# Substitutions in a minibinder directed at IraP

The target was the anti-adapter protein IraP from *Aeromonas*.

Target sequence: MRKADNKIIAVIEGMASAAQQQQNDAVLLLHALKAASAIVEGMRGEEARELEQLIDASISVTMRTLDHSVISRNELHEATLNIGVLLQNQQVRINDRDITHDHRQ

Starting binder sequence: MSEEKRELLAKLRERRALMDRIEEIFIRIIDVAAREAGESGSPEVEEPRERVRRTFARIDRTFDRRERFLEREIAA

All structures and binding changes described here were computational predictions, not laboratory measurements.

## p.Lys11His, p.Leu18Val and p.Pro48Ile

In the starting binder, Lys11 and Leu18 (helix 1) respectively hydrogen-bonded to target His68 and lay against target Val61, Thr62 and Thr80, while Pro48 (helix 2) touched target Met1 and Asp5. Introducing the three substitutions gave tighter predicted binding, and this mutant became the running best.

His11 hydrogen-bonded to the backbone of target Thr65, Val18 met target Leu29 and Val61, and Ile48 retained target Asp5. Binder Glu14 exchanged target Leu76 and His77 for Thr65 and a salt bridge to Arg64, suggesting that helix 1 had settled differently.

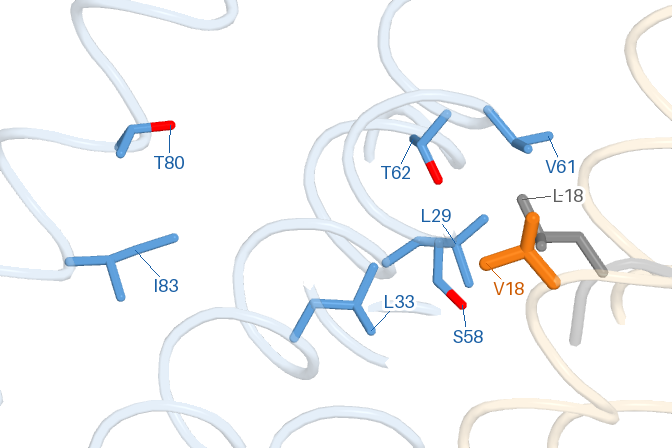
The p.Leu18Val site, with the old side chain gray, the new one orange and target residues, including Leu29 and Val61, blue. These views use one predicted model apiece and draw its polar contacts as dashes; the text counts only contacts that most of the models share.

## p.Met19Ser and p.Val32Phe

On helix 1, Met19 had contacted target Met15 and Leu29, and Val32 target Met43 and Glu47. Relative to the running best, predicted affinity was raised, and both substitutions were carried forward.

Ser19 only grazed target Leu29, Phe32 kept the valine's partners, and binder Arg15 gained a salt bridge to target Asp25. The aromatic ring may have covered target Met43 more fully, although its contribution was not isolated.

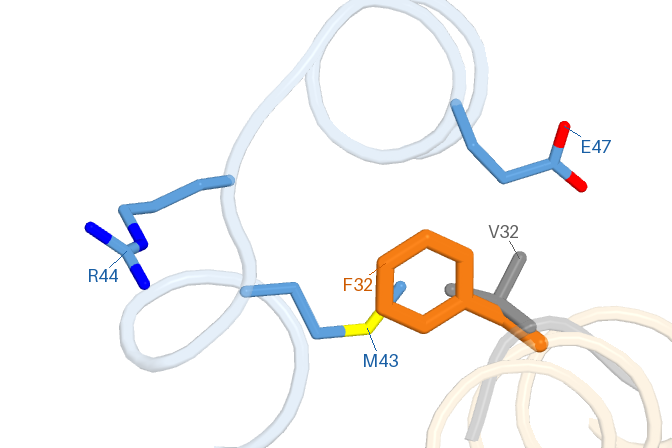
The p.Val32Phe site beside target Met43, Arg44 and Glu47.

## p.Val18Ile and p.Arg66Asn

Binder Val18 had rested against target Leu29, Ser58 and Val61, and Arg66 (helix 2) had paired with target Asp25. These substitutions appeared to leave modelled affinity far lower and were discarded.

The mutant could not be placed reliably on the target. Loss of the salt bridge or a poorly fitting isoleucine could have been responsible.

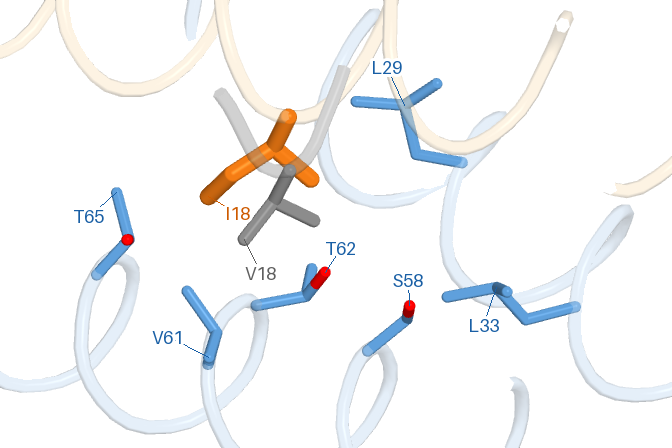
The p.Val18Ile site among target Leu29, Ser58 and Val61.

## p.Leu12Phe and p.Val52Leu

Binder Leu12 (helix 1) had brushed target Asp25, and Val52 (helix 2) had packed against target Ile12. The predicted effect on binding was strongly unfavorable, so the running best stood.

Both new residues kept the same partners, while binder Leu8 lost target Asp67. The modest contact changes did not explain so large a decline.

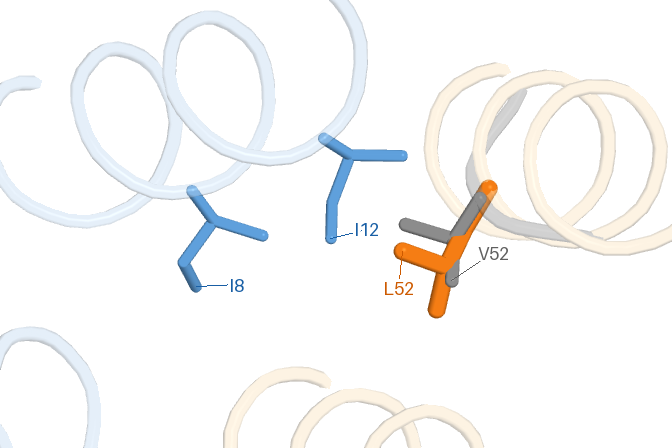
The p.Val52Leu site beside target Ile8 and Ile12.

## p.Ser19Glu, p.Ala34Lys and p.Phe63Trp

On helix 1, Ser19 and Ala34 had lightly touched target Leu29 and Met1, respectively; on helix 2, Phe63 had lain against target Asp25. Predicted binding deteriorated sharply, and the mutant was set aside.

Trp63 contacted target Ala19 instead, Lys34 had no stable partner, and Glu19 skimmed target Met15 and Leu29. A carboxylate beside these nonpolar residues, or the bulk of the indole, may have been costly.

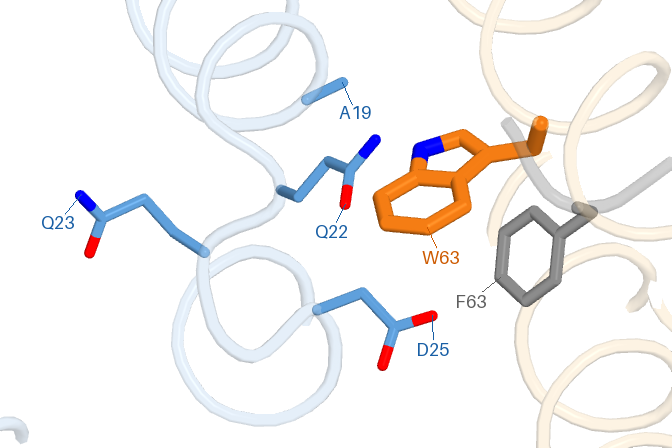
The p.Phe63Trp site with target Ala19, Gln23 and Asp25.

## p.Ile25Thr, p.Phe26Met and p.Arg28Lys

On helix 1, Ile25 had contacted target Leu51, Leu54 and Ile55, and Phe26 target Ile8, Val11, Ile12 and Ala36. Binder Arg28 had formed salt bridges with target Glu47 and Glu50. Replacing all three produced much looser predicted binding, and none of the substitutions was kept.

No dependable binding geometry emerged. The substitutions plausibly eroded the hydrophobic core, and lysine may have bridged two carboxylates less well than arginine.

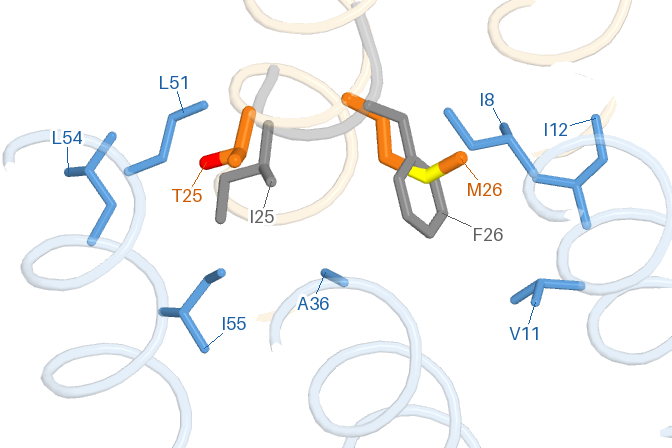
The p.Phe26Met and p.Ile25Thr sites, overlaid on the earlier pose, with target Ile8, Ile12, Leu51 and Ile55.

## p.Arg21Glu and p.Phe32Arg

Binder Arg21 (helix 1) had leaned on target Leu54, and Phe32 on target Met43 and Glu47. Computed affinity was greatly lowered relative to the running best, which was retained.

The mutant's placement was uncertain. Although arginine could in principle pair with target Glu47, nonpolar cover for target Met43 may have mattered more; the charge reversal at binder position 21 could also have contributed.

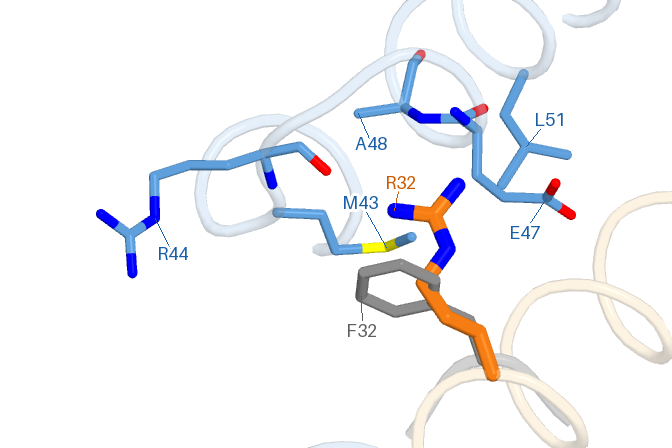
The p.Phe32Arg site, overlaid on the earlier pose, with target Met43, Arg44 and Glu47.

## p.Phe32Arg and p.Ala33Gly

Binder Phe32 had covered target Met43 and Glu47, while its neighbor Ala33 had touched target Met1. This pair seemed to leave predicted affinity much lower and was dropped.

New contacts could not be assigned. A second decline involving Arg32 cast suspicion on that residue, but glycine might independently have destabilized helix 1.

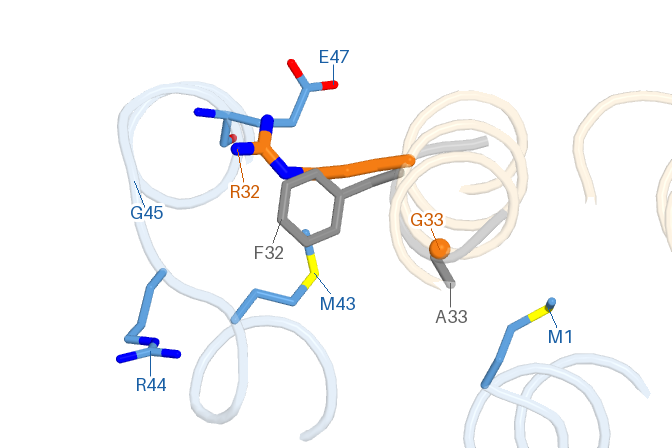
The p.Phe32Arg and p.Ala33Gly sites, overlaid on the earlier pose, with target Met1, Met43 and Glu47.

## p.Glu39Lys, p.Ile48Phe and p.Ile59Arg

Glu39, in the binder's loop, had lacked a consistent partner; on helix 2, Ile48 had touched target Asp5 and Ile59 target Met15. The modelled effect on binding was highly unfavorable, leaving the running best in place.

The complex was poorly defined. One plausible cause was the placement of a charged arginine against nonpolar target Met15.

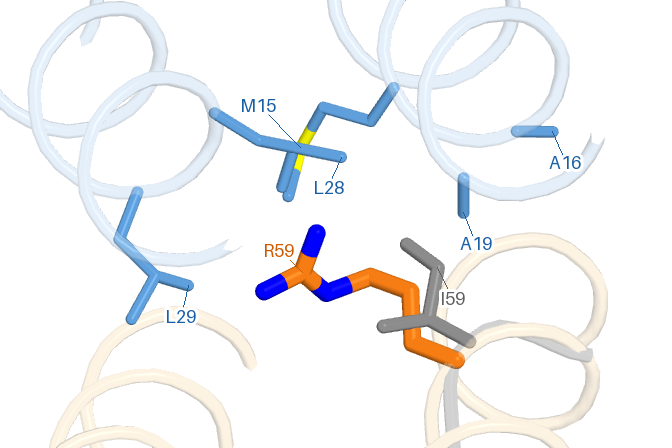
The p.Ile59Arg site, overlaid on the earlier pose, with target Met15, Ala16 and Leu28.

## p.Arg35Leu and p.Arg66Lys

Binder Arg35 (helix 1) had made only marginal contact with target Glu47, whereas Arg66 had formed a salt bridge with target Asp25. Predicted binding improved, and this mutant became the running best.

Lys66 preserved the bridge, and Leu35 made no persistent target contact. The contacts offered no clear explanation for the gain.

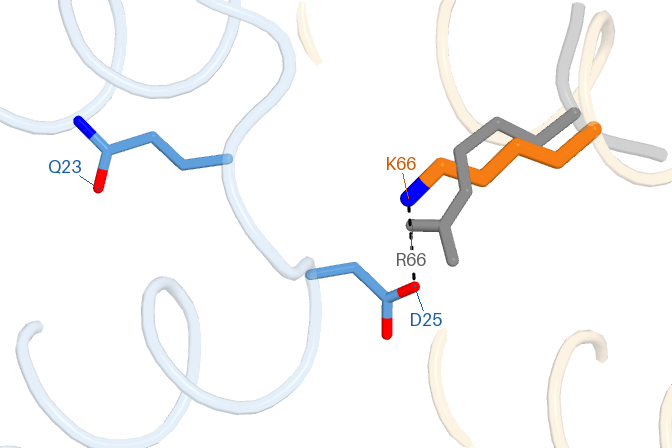
The p.Arg66Lys site beside target Gln23 and Asp25.

## p.Arg15Leu and p.Ile29Leu

On helix 1, Arg15 had paired with target Asp25 and hydrogen-bonded to the backbone of target Thr65. Binder Ile29 had nestled among target Ile8, Ile39, Val40 and Met43. Introducing both leucines gave far looser computed binding, and neither was retained.

No trustworthy arrangement was obtained. Leucine could not supply the arginine's polar bonds, and its branching may have suited the pocket around binder position 29 poorly.

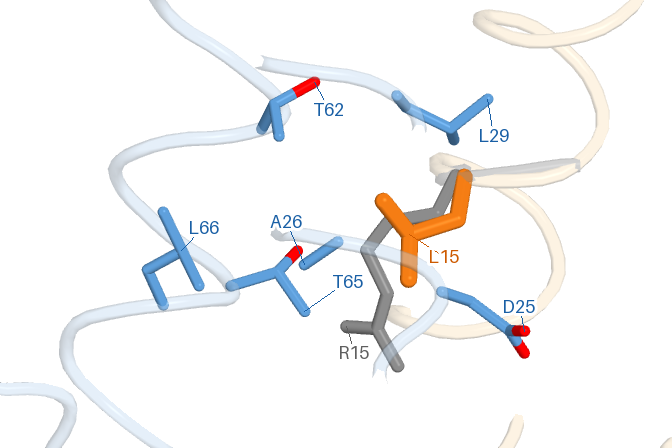
The p.Arg15Leu site with target Asp25, Leu29 and Thr65.

## p.Arg28Gln and p.Glu44Asp

Binder Arg28 had bridged target Glu47 and Glu50 while touching Leu51; Glu44 (helix 2) had no regular target partner. Expected affinity was steeply lowered, and the running best was unchanged.

The binder's position was unresolved. Because only Arg28 had engaged the target, loss of its charge seemed the likelier cause.

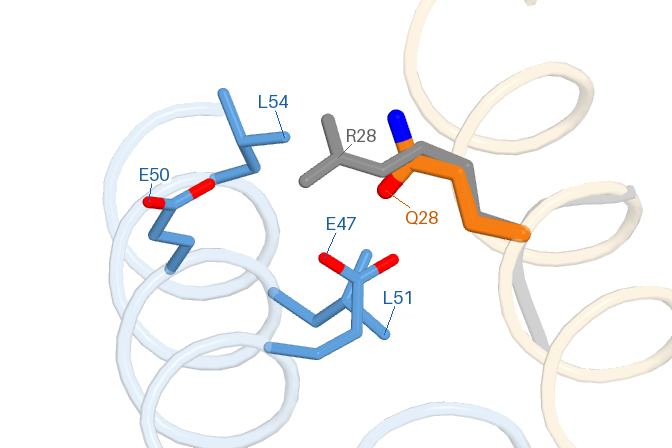
The p.Arg28Gln site, overlaid on the earlier pose, with target Glu47, Glu50 and Leu51.

## p.Arg21Tyr and p.Phe63Tyr

Binder Arg21 had contacted target Leu54, and Phe63 target Asp25. The two tyrosines appeared to leave predicted affinity about where it was and were not adopted.

Tyr21 hydrogen-bonded to the backbone of target Thr80 and met target Ile83, Gly84 and Leu87, while Tyr63 added a hydrogen bond to target Asp25. Losses elsewhere, including the salt bridge from binder Glu14 to target Arg64, may have offset these gains.

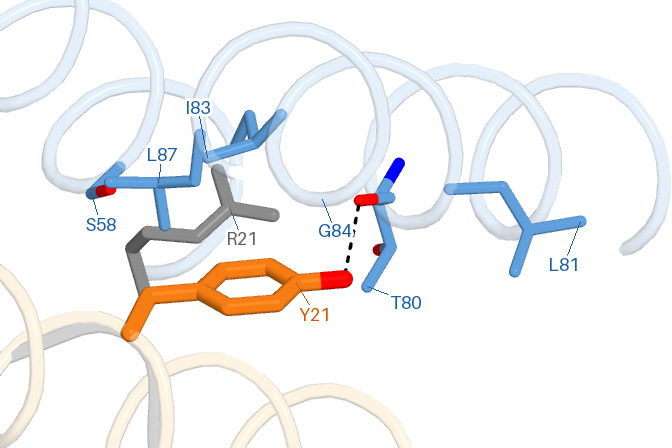
The p.Arg21Tyr site, with the old binder overlaid on the new pose, near target Thr80, Ile83 and Leu87.

## p.Val18Tyr and p.Phe63His

Binder Val18 had sat among target Leu29, Ser58 and Val61, with Phe63 against target Asp25. The computed effect on binding was markedly unfavorable, and the mutant was rejected.

It adopted no convincing binding mode. Tyrosine was possibly too large for the valine's site, although a cost from His63 could not be excluded.

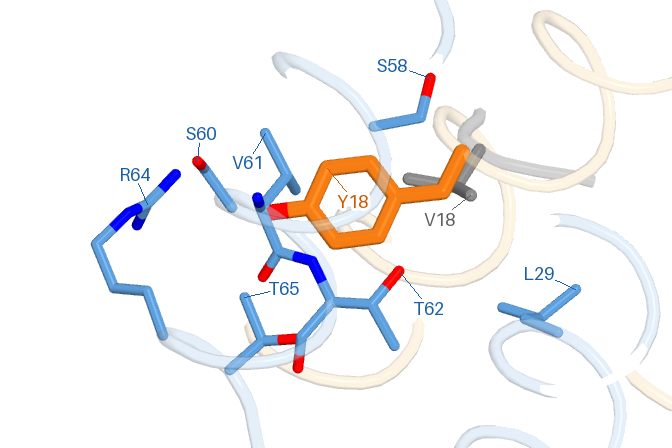
The p.Val18Tyr site, overlaid on the earlier pose, with target Leu29, Ser58 and Val61.

## p.Leu8Tyr, p.His11Asn and p.Arg15Tyr

Early in helix 1, Leu8 had touched target Asp67, His11 target Thr65, and Arg15 target Asp25, Ala26, Leu29 and Thr65. Modelled binding deteriorated greatly, so the running best remained.

Tyr8 met target Val70, and Asn11 stayed on target Thr65. Tyr15 kept the arginine's neighbors and hydrogen-bonded to target Thr65, but formed no salt bridge with target Asp25. Losing this bridge, and that between binder Glu14 and target Arg64, probably contributed.

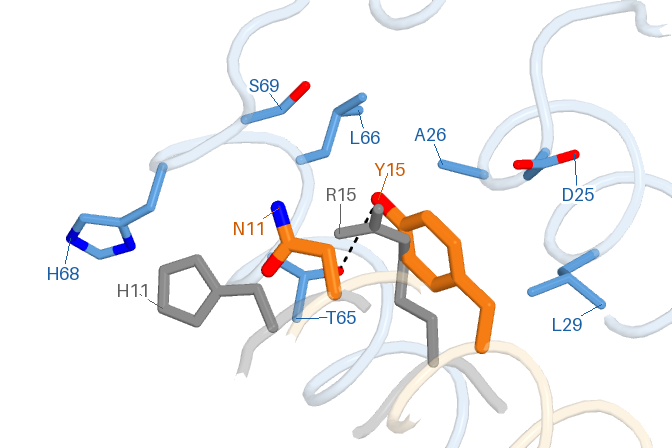
The p.Arg15Tyr and p.His11Asn sites with target Asp25, Leu29 and Thr65.

## p.Arg28Val and p.Ile48Glu

Binder Arg28 had paired with target Glu47 and Glu50, and Ile48 had rested on target Asp5 and Ile9. Introducing these substitutions yielded much looser predicted binding, and both were discarded.

The interface could not be modelled with confidence. Valine could form neither salt bridge, and Glu48 may have been repelled by target Asp5.

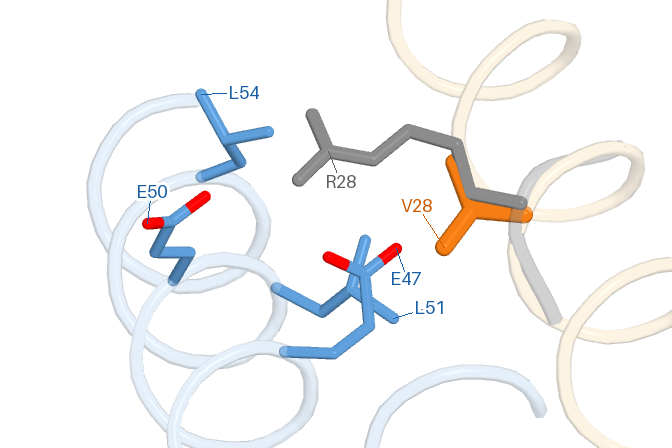
The p.Arg28Val site, overlaid on the earlier pose, with target Glu47, Glu50 and Leu51.

## p.Ala34Gly and p.Arg58His

Binder Ala34 had grazed target Met1, and Arg58 (helix 2) target Ala16 and Gln20. Predicted affinity was neither appreciably raised nor lowered, and the running best was kept.

Gly34 had no lasting contact, and His58 only brushed target Ala16, Ala19 and Gln20. Both positions were probably too peripheral for these changes to matter much.

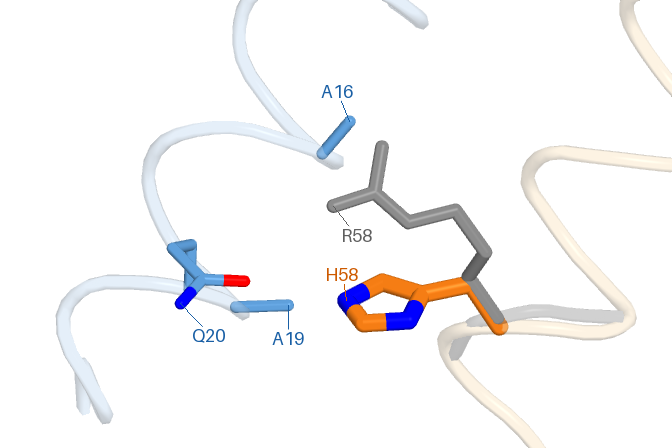
The p.Arg58His site near target Ala16, Ala19 and Gln20.

## Final design and target preferences

The overall best design carried p.Lys11His, p.Leu18Val, p.Met19Ser, p.Val32Phe, p.Arg35Leu, p.Pro48Ile and p.Arg66Lys. It was predicted to bind far better than the starting binder, with a confidently modelled interface.

Final binder sequence: MSEEKRELLAHLRERRAVSDRIEEIFIRIIDFAALEAGESGSPEVEEIRERVRRTFARIDRTFDRKERFLEREIAA

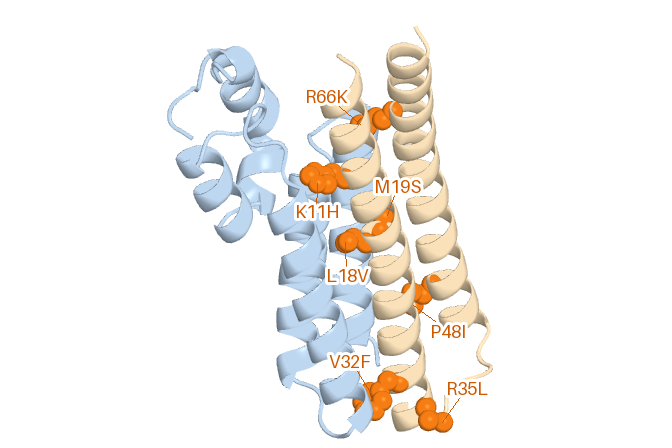
The final complex, with the target pale blue, the binder pale orange and side chains differing from the start shown as orange spheres.

Because every mutant combined substitutions, preferences at single positions remained inferences. The predictions favored a hydrophobic core on binder helix 1: compact Val18, aliphatic Ile22, Ile25 and Ile29, and aromatic Phe26 and Phe32, facing a target surface that included Ile8, Leu29, Met43 and Leu51. On helix 2, nonpolar Ile48, Val52, Phe56 and Ile59 extended this cover over target Ile9, Ile12 and Met15.

Around the core, the predictions favored complementary charges: binder Arg15 and Lys66 at target Asp25, binder Arg28 at target Glu47 and Glu50, and binder Glu14 at target Arg64. Tyrosines at binder positions 21 and 63 were tolerated together, without benefit. The predictions argued against replacing binder Arg15 or Arg28, neutralizing position 66, enlarging Val18 or Val52, reshaping the core at positions 25, 26 and 29, or introducing charge at positions 19, 32, 48 and 59.